# Antibody mutations at the surface of a Sphingomonas DUF3489 protein

The target was a DUF3489 domain-containing protein from Sphingomonas, possibly a single domain of it. The site comprised two helices, the loop between them and a nearby strand. All structures and binding effects described here were computed, and none was measured.

Target sequence: MTNPSTSTGTGKPTRKSKASKSPDASSRNGPADPKQPSKQDRLAAMLLRDDGATLDHMVESTGWLPHTVRAALTGLKKKGYGITSDKVDGLRTYRAVAPK

Starting antibody Fv: VH: EVQLVESGPALVKPTQTLTLTCSFSGFSLSTSGVEVSWIRQPPGKALEWLALIYSTKKKDYITYSSSLKTRLTISKDTSKSQVVLTMTNMDPVDTATYYCARYGEDEEDDIDFIDLWGRGTLVTVSS VL: QPVLTQPPSASGTPGQRVTISCSGSSSFTDDIYVSWYQQVPGTAPKLLIYGNNKRASGVPDRFSGSKSATSASLAISGLQSEDEADYYCAASDTGPDAADVFGGGTKLTVL

Folding the sequences together gives this model.
């Protein structure tokens, strides 16, 4: 059951979430600028929305490979976020609940 | 039945470029971002990871073994359901079985692991 | 890139418990997950354990895994002759150029 997919270079439209549009190149290896959210903060913002995010969305927003995105999710769990996921129409979608 | 099948030459000469193809059947490269690695194993020796590609519908995200990165190129051809590895300047020490492998999806999806290996293809580099 | 070190060999008799260690050249932080693969000679590797301690589908309960800050361990209880194989740990680097790393492998002999 192979469905070759044409990768056309056009990705799924991003939601209107500000975190999904933040330029990753503006972040430095050192401390982030005081007013700029970190990549992890942008992930949290994406996940707190009702739509949540897929792994593709998080990879596209951060430029991180899945290993690094998954490490960041572990970091959010340690900060008290409730991270869950489920499949919506066969596509795993992640969501978060803010720490209490 | 989900399968990965490696293909390529069984024998290459030193300095030649190796091209290996990983063909997928039983799942789509486009339905949820697919993550694939190439791994090799010289006869009687340990597994060595080579390269990884994760493809979204927008672009490919790629990383290579730091020691081999100047010799490796990985790409995806979704129209053929294939991932391709190219390795330049082959040498007898590169004789190995080459595997492609797919990363798994589990219920939590915050954990990386390989859930499916191809059967491997032996590439011998003549002396 | 981290290095994962395993003993080159291990052995046990049927029914015993055997452990195989996997030590990292750097600490195993909470965001690093270890997996274990079994390779029967002449075959491709097969997943046993992922996420430090989760068994892959179809893997018997006698296989278990754990991770500490300095090492990971695969334990096989009730050792059986078909457990004779090579065992590899693996982990992912979570840095910007994320990469997978395999241990050197452990040949398990069932005496």
């Amino acid at each position: 059951m192979t469905n070759p997919s044409t990768s056309t270079g056009t990705g799924k439209p991003t939601r209107k979430s500000k975190a999904s549009k933040s330029p990753d190149a503006s972040s430095r290896n050192g401390p982030a600028d005081p007013k700029q959210p970190s990549k992890q903060d942008r992930l949290a913002a994406m996940l707190l929305r009702d739509d949540g995010a897929t792994l593709d969305h998080m990879v596209e927003s951060t430029g991180w490979l899945p290993h690094t995105v998954r490490a960041a999710l572990t970091g959010l769990k340690k900060k008290g976020y409730g991270i869950t996921s489920d499949k919506v129409d066969g596509l795993r979608t992640y969501r978060a609940v803010a720490p209490k | 039945e989900v399968q990965l099948v490696e293909s390529g030459p069984a024998l290459v000469k030193p300095t030649q470029t190796l091209t290996l193809t990983c063909s997928f059947s039983g799942f789509s490269l486009s339905t949820s971002g697919v993550e694939v690695s190439w791994i090799r194993q010289p006869p009687g020796k340990a597994l060595e990871w080579l390269a990884l590609i994760y493809s979204t519908k927008k672009k490919d995200y790629i990383t290579y073994s730091s020691s081999l990165k100047t010799r490796l190129t990985i790409s995806k051809d979704t129209s053929k359901s294939q991932v391709v590895l190219t390795m330049t300047n082959m040498d007898p020490v590169d004789t190995a079985t080459y595997y492609c492998a797919r990363y798994g999806e589990d219920e939590e999806d915050d954990i990386d692991f390989i859930d499916l290996w191809g059967r491997g293809t032996l590439v011998t580099v003549s002396s | 890139q981290p290095v994962l070190t395993q003993p080159p060999s291990a052995s046990g008799t049927p029914g015993q418990r055997v452990t195989i260690s996997c030590s990292g050249s750097s600490s195993f932080t909470d965001d690093i997950y270890v997996s274990w693969y079994q390779q029967v000679p002449g075959t491709a590797p097969k997943l046993l354990i992922y996420g430090n301690n989760k068994r892959a589908s179809g893997v018997p309960d006698r296989f278990s895994g754990s991770k500490s800050a300095t090492s990971a361990s695969l334990a096989i209880s009730g050792l059986q002759s078909e457990d004779e194989a090579d065992y590899y740990c693996a982990a992912s680097d979570t840095g910007p150029d994320a990469a997978d790393v395999f241990g050197g492998g452990t040949k398990l002999t069932v005496l």

HC and LC denote the antibody's heavy and light chains, each numbered sequentially; residues without either label belong to the target. Each mutant was built from and compared with the working design, the best found up to that point.

## HC threonine 56 to lysine and HC isoleucine 111 to glutamine

HC Thr56, in CDR-H2, lay against Asp56 and hydrogen-bonded to Glu60, while HC Ile111 grazed Arg70. Predicted affinity decreased sharply, and the mutant could not be placed reliably on the target. Lysine may have been too long for this spot despite its acidic neighbours, but either mutation could have been responsible.

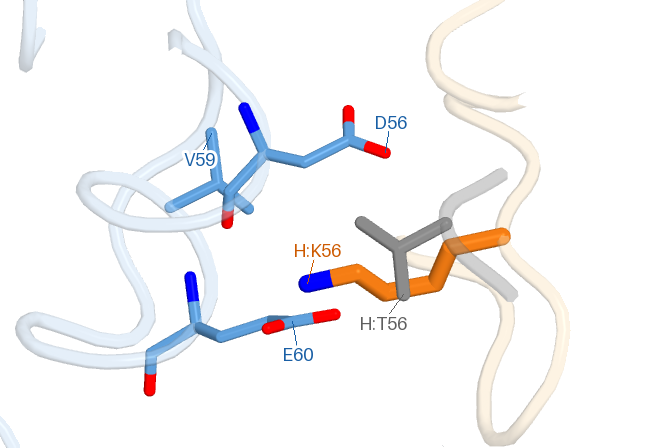
HC threonine 56 to lysine, overlaid on the earlier pose near Asp56, Val59 and Glu60, with the old side chain gray, the new one orange and target residues blue. The close-ups each come from a single predicted structure, whose polar contacts are dashed; the text counts only contacts that most of the models share.

## HC tyrosine 54 to asparagine

HC Tyr54 covered Leu55, Val59 and Pro66 and hydrogen-bonded to Asp56. This mutation alone caused a large decrease in predicted affinity and left no dependable binding mode. Asparagine was probably too short and polar to replace a ring that served both a hydrophobic patch and its acidic edge.

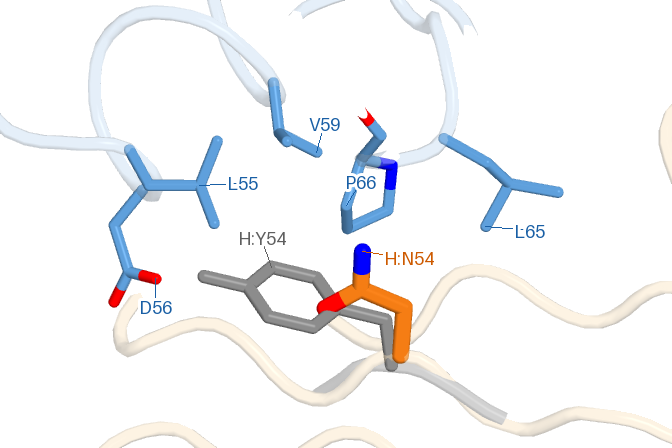
HC tyrosine 54 to asparagine, overlaid on the earlier pose near Leu55, Asp56, Val59 and Pro66.

## HC glutamate 35 to methionine and HC aspartate 110 to leucine

HC Glu35 rested against Pro66, and HC Asp110, in CDR-H3, formed a salt bridge with Lys77. Predicted affinity increased greatly, and this mutant became the working design. The antibody repositioned, with HC Met35 still at Pro66 and HC Leu110 against Leu73, although HC Tyr54 left Leu55. Matching nonpolar side chains to nonpolar surface probably outweighed the lost salt bridge.

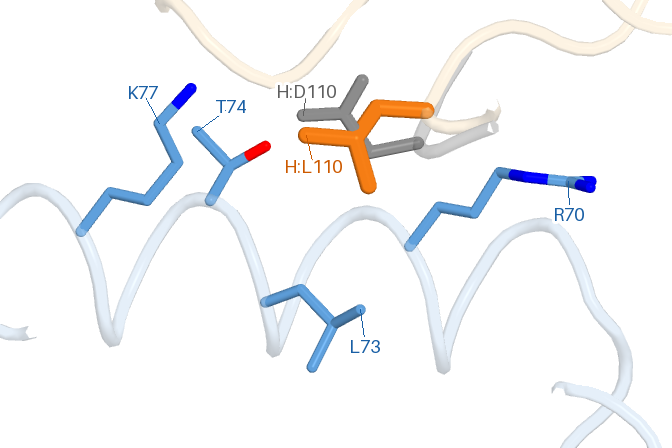
HC aspartate 110 to leucine, with Arg70, Leu73, Thr74 and Lys77.

## HC aspartate 60 to glycine and LC serine 92 to lysine

HC Asp60 had no persistent partner, whereas LC Ser92, in CDR-L3, hydrogen-bonded to His67. A large decrease in predicted affinity followed. LC Lys92 touched His67 without that bond, and in the altered pose HC Asp112 lost His67 and HC Tyr61 lost Leu65. A long cation may have disturbed the histidine's surroundings, or glycine may have loosened CDR-H2.

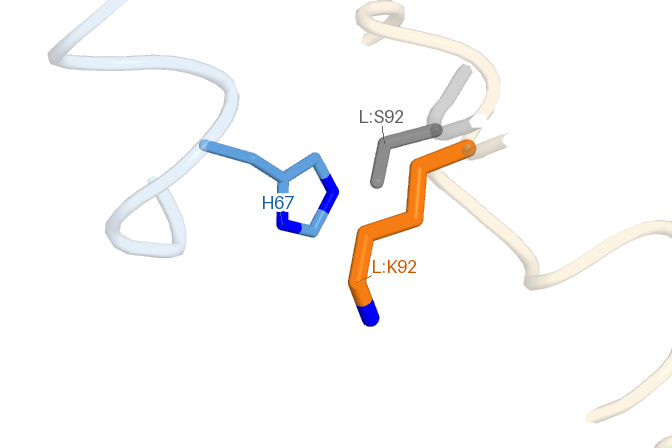
LC serine 92 to lysine, beside His67.

## LC aspartate 30 to tyrosine and LC aspartate 97 to asparagine

LC Asp30 formed a salt bridge with Lys78, and LC Asp97 made no lasting contact. Predicted affinity was essentially unchanged, so the working design stayed. Neither new residue engaged the target, and LC Asp31 left Ala71, suggesting that the Lys78 bridge contributed little.

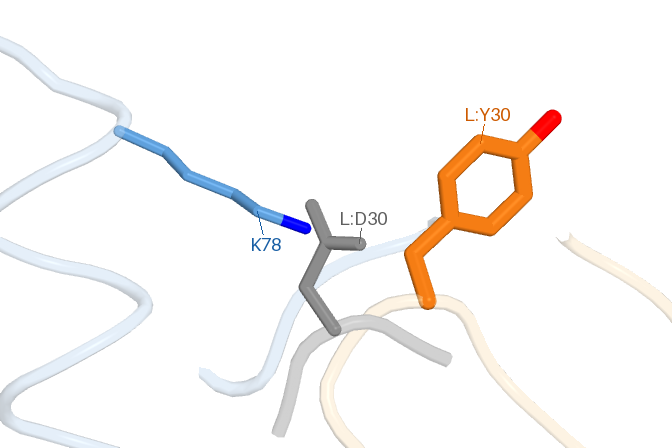
LC aspartate 30 to tyrosine, near Lys78.

## HC aspartate 109 to glutamate

HC Asp109 had initially contacted Arg70, Arg92 and Tyr94 but had no stable partner in the working design. Lengthening it left predicted affinity about level, and the mutation was not kept. Glutamate preserved the charge and likewise found no partner, while LC Asp30 lay less closely against Lys78.

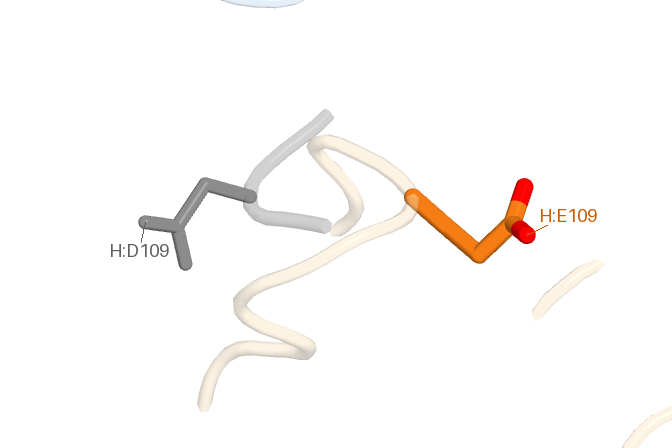
HC aspartate 109 to glutamate, with the old binder overlaid on the new pose and no target residue close enough to draw.

## HC methionine 35 to glutamate and LC glycine 95 to serine

HC Met35 touched Pro66, and the LC Gly95 backbone hydrogen-bonded to Thr68. The pair decreased predicted affinity and was discarded. Both contacts survived, but LC Thr94 lost its backbone bond to Thr68, and salt bridges to Arg70 and Lys78 disappeared. Restoring a charge beside proline may have been costly, though serine could also have strained CDR-L3.

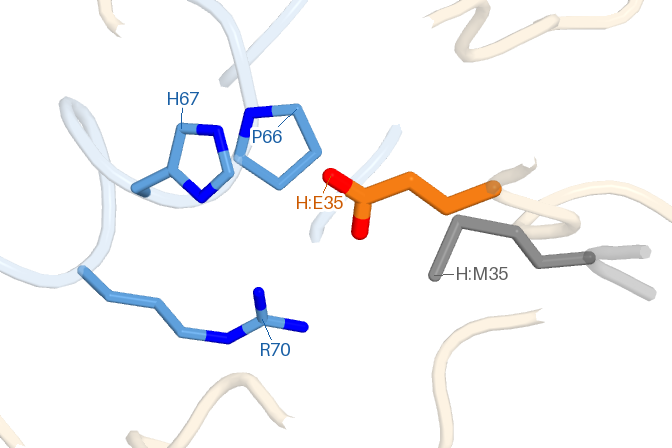
HC methionine 35 to glutamate, with Pro66, His67 and Arg70.

## LC aspartate 93 to leucine and LC alanine 98 to tyrosine

LC Asp93 brushed His67, and LC Ala98 sat against Leu65 and His67. Predicted affinity decreased. LC Leu93 made no lasting contact. LC Tyr98 kept alanine's partners, but the antibody moved, losing hydrogen bonds from LC Ser92 and LC Asp100 to His67 and from LC Thr94 to Thr68. The added bulk may have displaced this polar network.

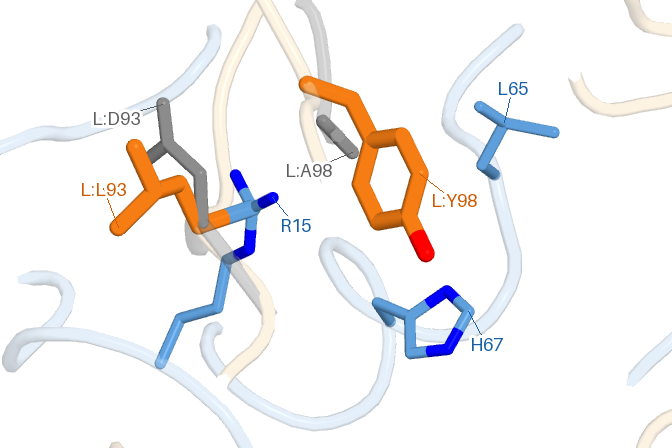
LC alanine 98 to tyrosine and LC aspartate 93 to leucine, with the old binder overlaid on the new pose near Leu65 and His67.

## HC tyrosine 103 to aspartate and LC alanine 98 to valine

HC Tyr103 and LC Ala98 both touched His67, the alanine also meeting Leu65. This mutant showed a decrease in predicted affinity. Neither replacement held the target in the rearranged complex, and salt bridges to Arg70 and Lys78 were lost. Removing a ring and adding a branched side chain may each have spoiled the fit around His67.

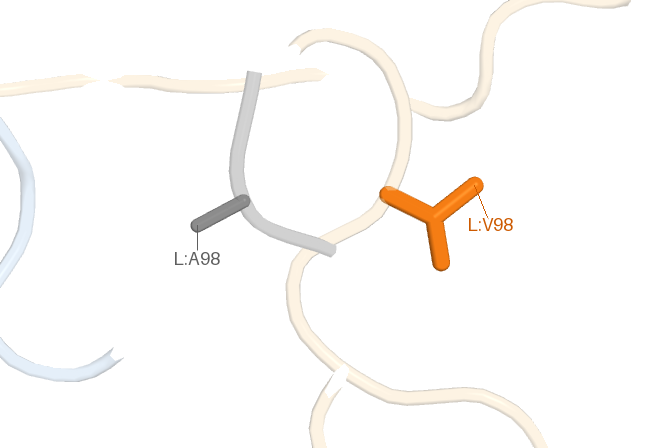
LC alanine 98 to valine, with the old binder overlaid on the new pose and no target residue within drawing range.

## HC serine 32 to glycine and LC alanine 98 to threonine

HC Ser32 only skimmed Asp56, while LC Ala98 bridged Leu65 and His67. Together, the mutations decreased predicted affinity. HC Gly32 had no regular partner, LC Thr98 retained only His67, and LC Thr94 lost its bond to Thr68. Like valine, threonine branches near the backbone, which may have fitted poorly here.

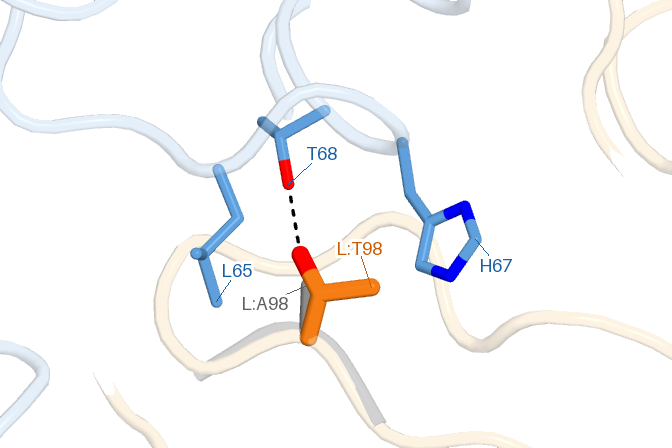
LC alanine 98 to threonine, with the old binder overlaid on the new pose near Leu65, His67 and Thr68.

## HC threonine 56 to serine and LC alanine 98 to glycine

HC Thr56 contacted Asp56, Val59 and Glu60, hydrogen-bonding to the last, and LC Ala98 met Leu65 and His67. Predicted affinity decreased, leaving the working design in place. After a change in pose, HC Ser56 kept only Asp56, and LC Gly98 made just glancing contacts. Each mutation removed a methyl group, probably loosening the fit more than a new HC Lys57 backbone bond to Asp56 could offset.

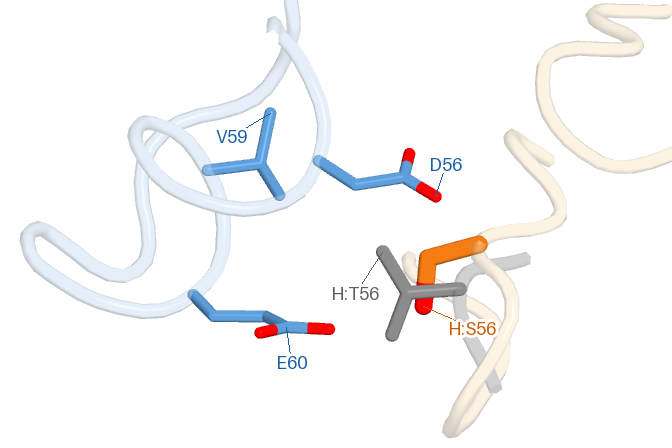
HC threonine 56 to serine, with Asp56, Val59 and Glu60.

## HC glutamate 105 to alanine

HC Glu105 formed a salt bridge with Arg70. Truncating it increased predicted affinity, and the mutation was carried forward. Alanine scarcely reached Arg70, but as the antibody resettled, HC Glu107 took over the bridge and hydrogen-bonded to Tyr94, while HC Met35 reached His67. Removing a charge from the very acidic CDR-H3 may have eased internal repulsion.

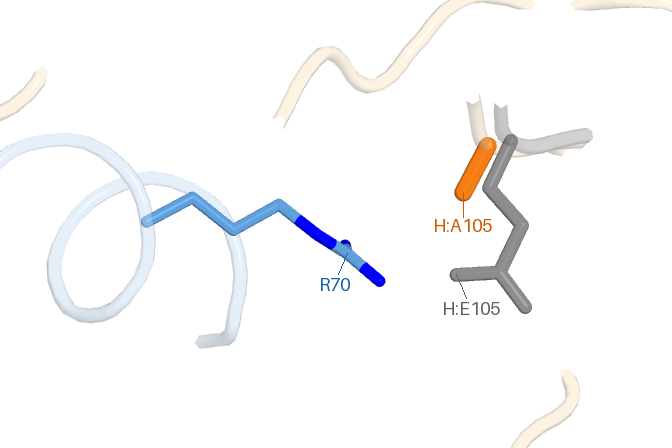
HC glutamate 105 to alanine, with the old binder overlaid on the new pose near Arg70.

## LC serine 92 to phenylalanine and LC alanine 98 to glutamate

LC Ser92 hydrogen-bonded to His67, and LC Ala98 lay against Leu65 and His67. Predicted affinity increased, making this the working design. LC Phe92 rested against His67, which HC Leu52 and HC Tyr103 released in the new pose, and HC Glu107 switched its bridge to Arg92. LC Glu98 contacted Trp64 and hydrogen-bonded to Thr68, to the Leu65 backbone and, through its own backbone, to His67. A flexible carboxylate plausibly suited the start of this helix, although the gain could not be assigned to either mutation alone.

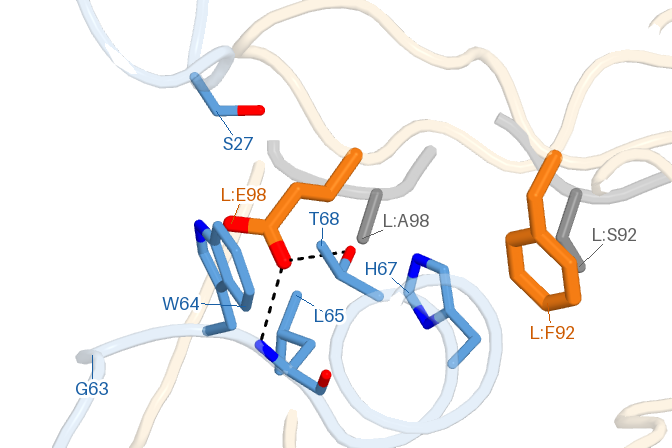
LC alanine 98 to glutamate and LC serine 92 to phenylalanine, with Trp64, Leu65, His67 and Thr68.

## HC leucine 110 to serine and LC glycine 95 to alanine

HC Leu110 lay across Arg70 and Leu73, and LC Gly95 now only grazed Ser27. The decrease in predicted affinity was large. HC Ser110 kept Arg70 but lost Leu73, and LC Ala95 brushed Thr68. The antibody also moved, giving up contacts with Trp64 and Tyr94. Uncovering Leu73 was a likely cause, though alanine may have restricted CDR-L3.

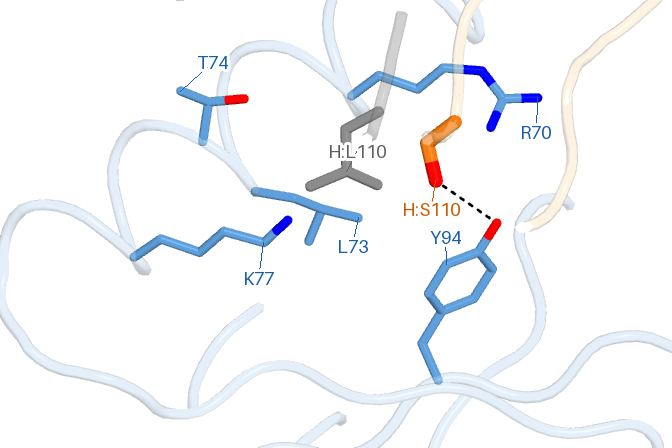
HC leucine 110 to serine, with Arg70, Leu73, Thr74 and Lys77.

## HC leucine 110 to phenylalanine and HC isoleucine 111 to tryptophan

HC Leu110 contacted Arg70 and Leu73, while HC Ile111 lightly touched Arg70. Predicted affinity decreased, and neither mutation was kept. HC Trp111 spread over Leu55, Pro66, Val69, Arg70 and Tyr94, but HC Phe110 missed Leu73, and HC Glu107 lost its bond to Tyr94. The large rings apparently pushed CDR-H3 out of a more favorable position.

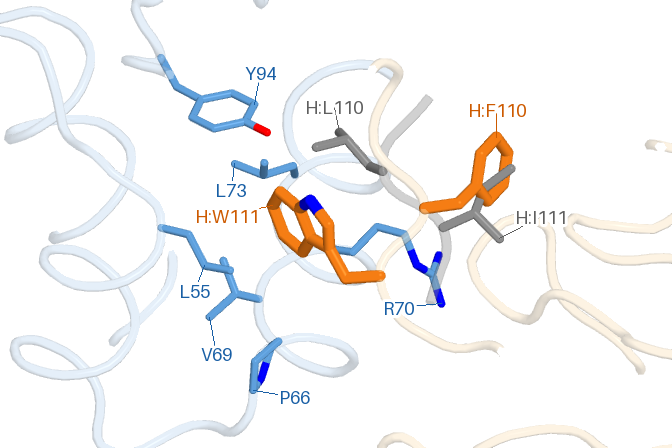
HC leucine 110 to phenylalanine and HC isoleucine 111 to tryptophan, with the old binder overlaid on the new pose near Leu55, Pro66, Arg70, Leu73 and Tyr94.

## Final design and preferences of the target

The best design carried HC Met35, HC Ala105, HC Leu110, LC Phe92 and LC Glu98. Its interface was modelled with confidence, and its predicted affinity was greatly increased over the start.

Final sequence: VH: EVQLVESGPALVKPTQTLTLTCSFSGFSLSTSGVMVSWIRQPPGKALEWLALIYSTKKKDYITYSSSLKTRLTISKDTSKSQVVLTMTNMDPVDTATYYCARYGADEEDLIDFIDLWGRGTLVTVSS VL: QPVLTQPPSASGTPGQRVTISCSGSSSFTDDIYVSWYQQVPGTAPKLLIYGNNKRASGVPDRFSGSKSATSASLAISGLQSEDEADYYCAAFDTGPDEADVFGGGTKLTVL

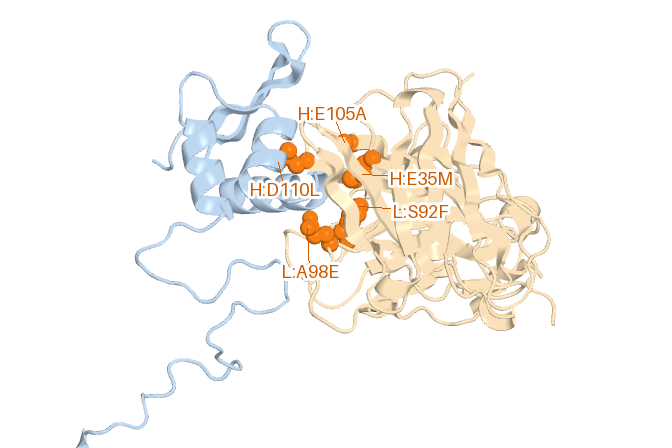
The final complex, with the target pale blue, the binder pale orange and side chains that differ from the start as orange spheres.

The predictions favored tyrosine at HC 54, spanning Asp56, Val59 and Pro66, and threonine at HC 56 for Glu60, with HC Leu52 and HC Tyr61 covering Leu65. They favored flexible nonpolar side chains at HC 35 and HC 110 for Pro66 and Leu73, and phenylalanine at LC 92 together with glutamate at LC 98 around Trp64 to Thr68. Acids at HC 107 and HC 112 paired with Arg92 and Arg70, but alanine was preferred at HC 105, and bridges to Lys77 and Lys78 appeared dispensable.

The clearest change to avoid was replacing the HC Tyr54 ring with a small polar group. On the weaker evidence of paired mutations, the predictions also disfavored lysine at HC 56 or LC 92, serine at HC 56 or HC 110, large rings together at HC 110 and HC 111, and glycine, branched residues or tyrosine at LC 98.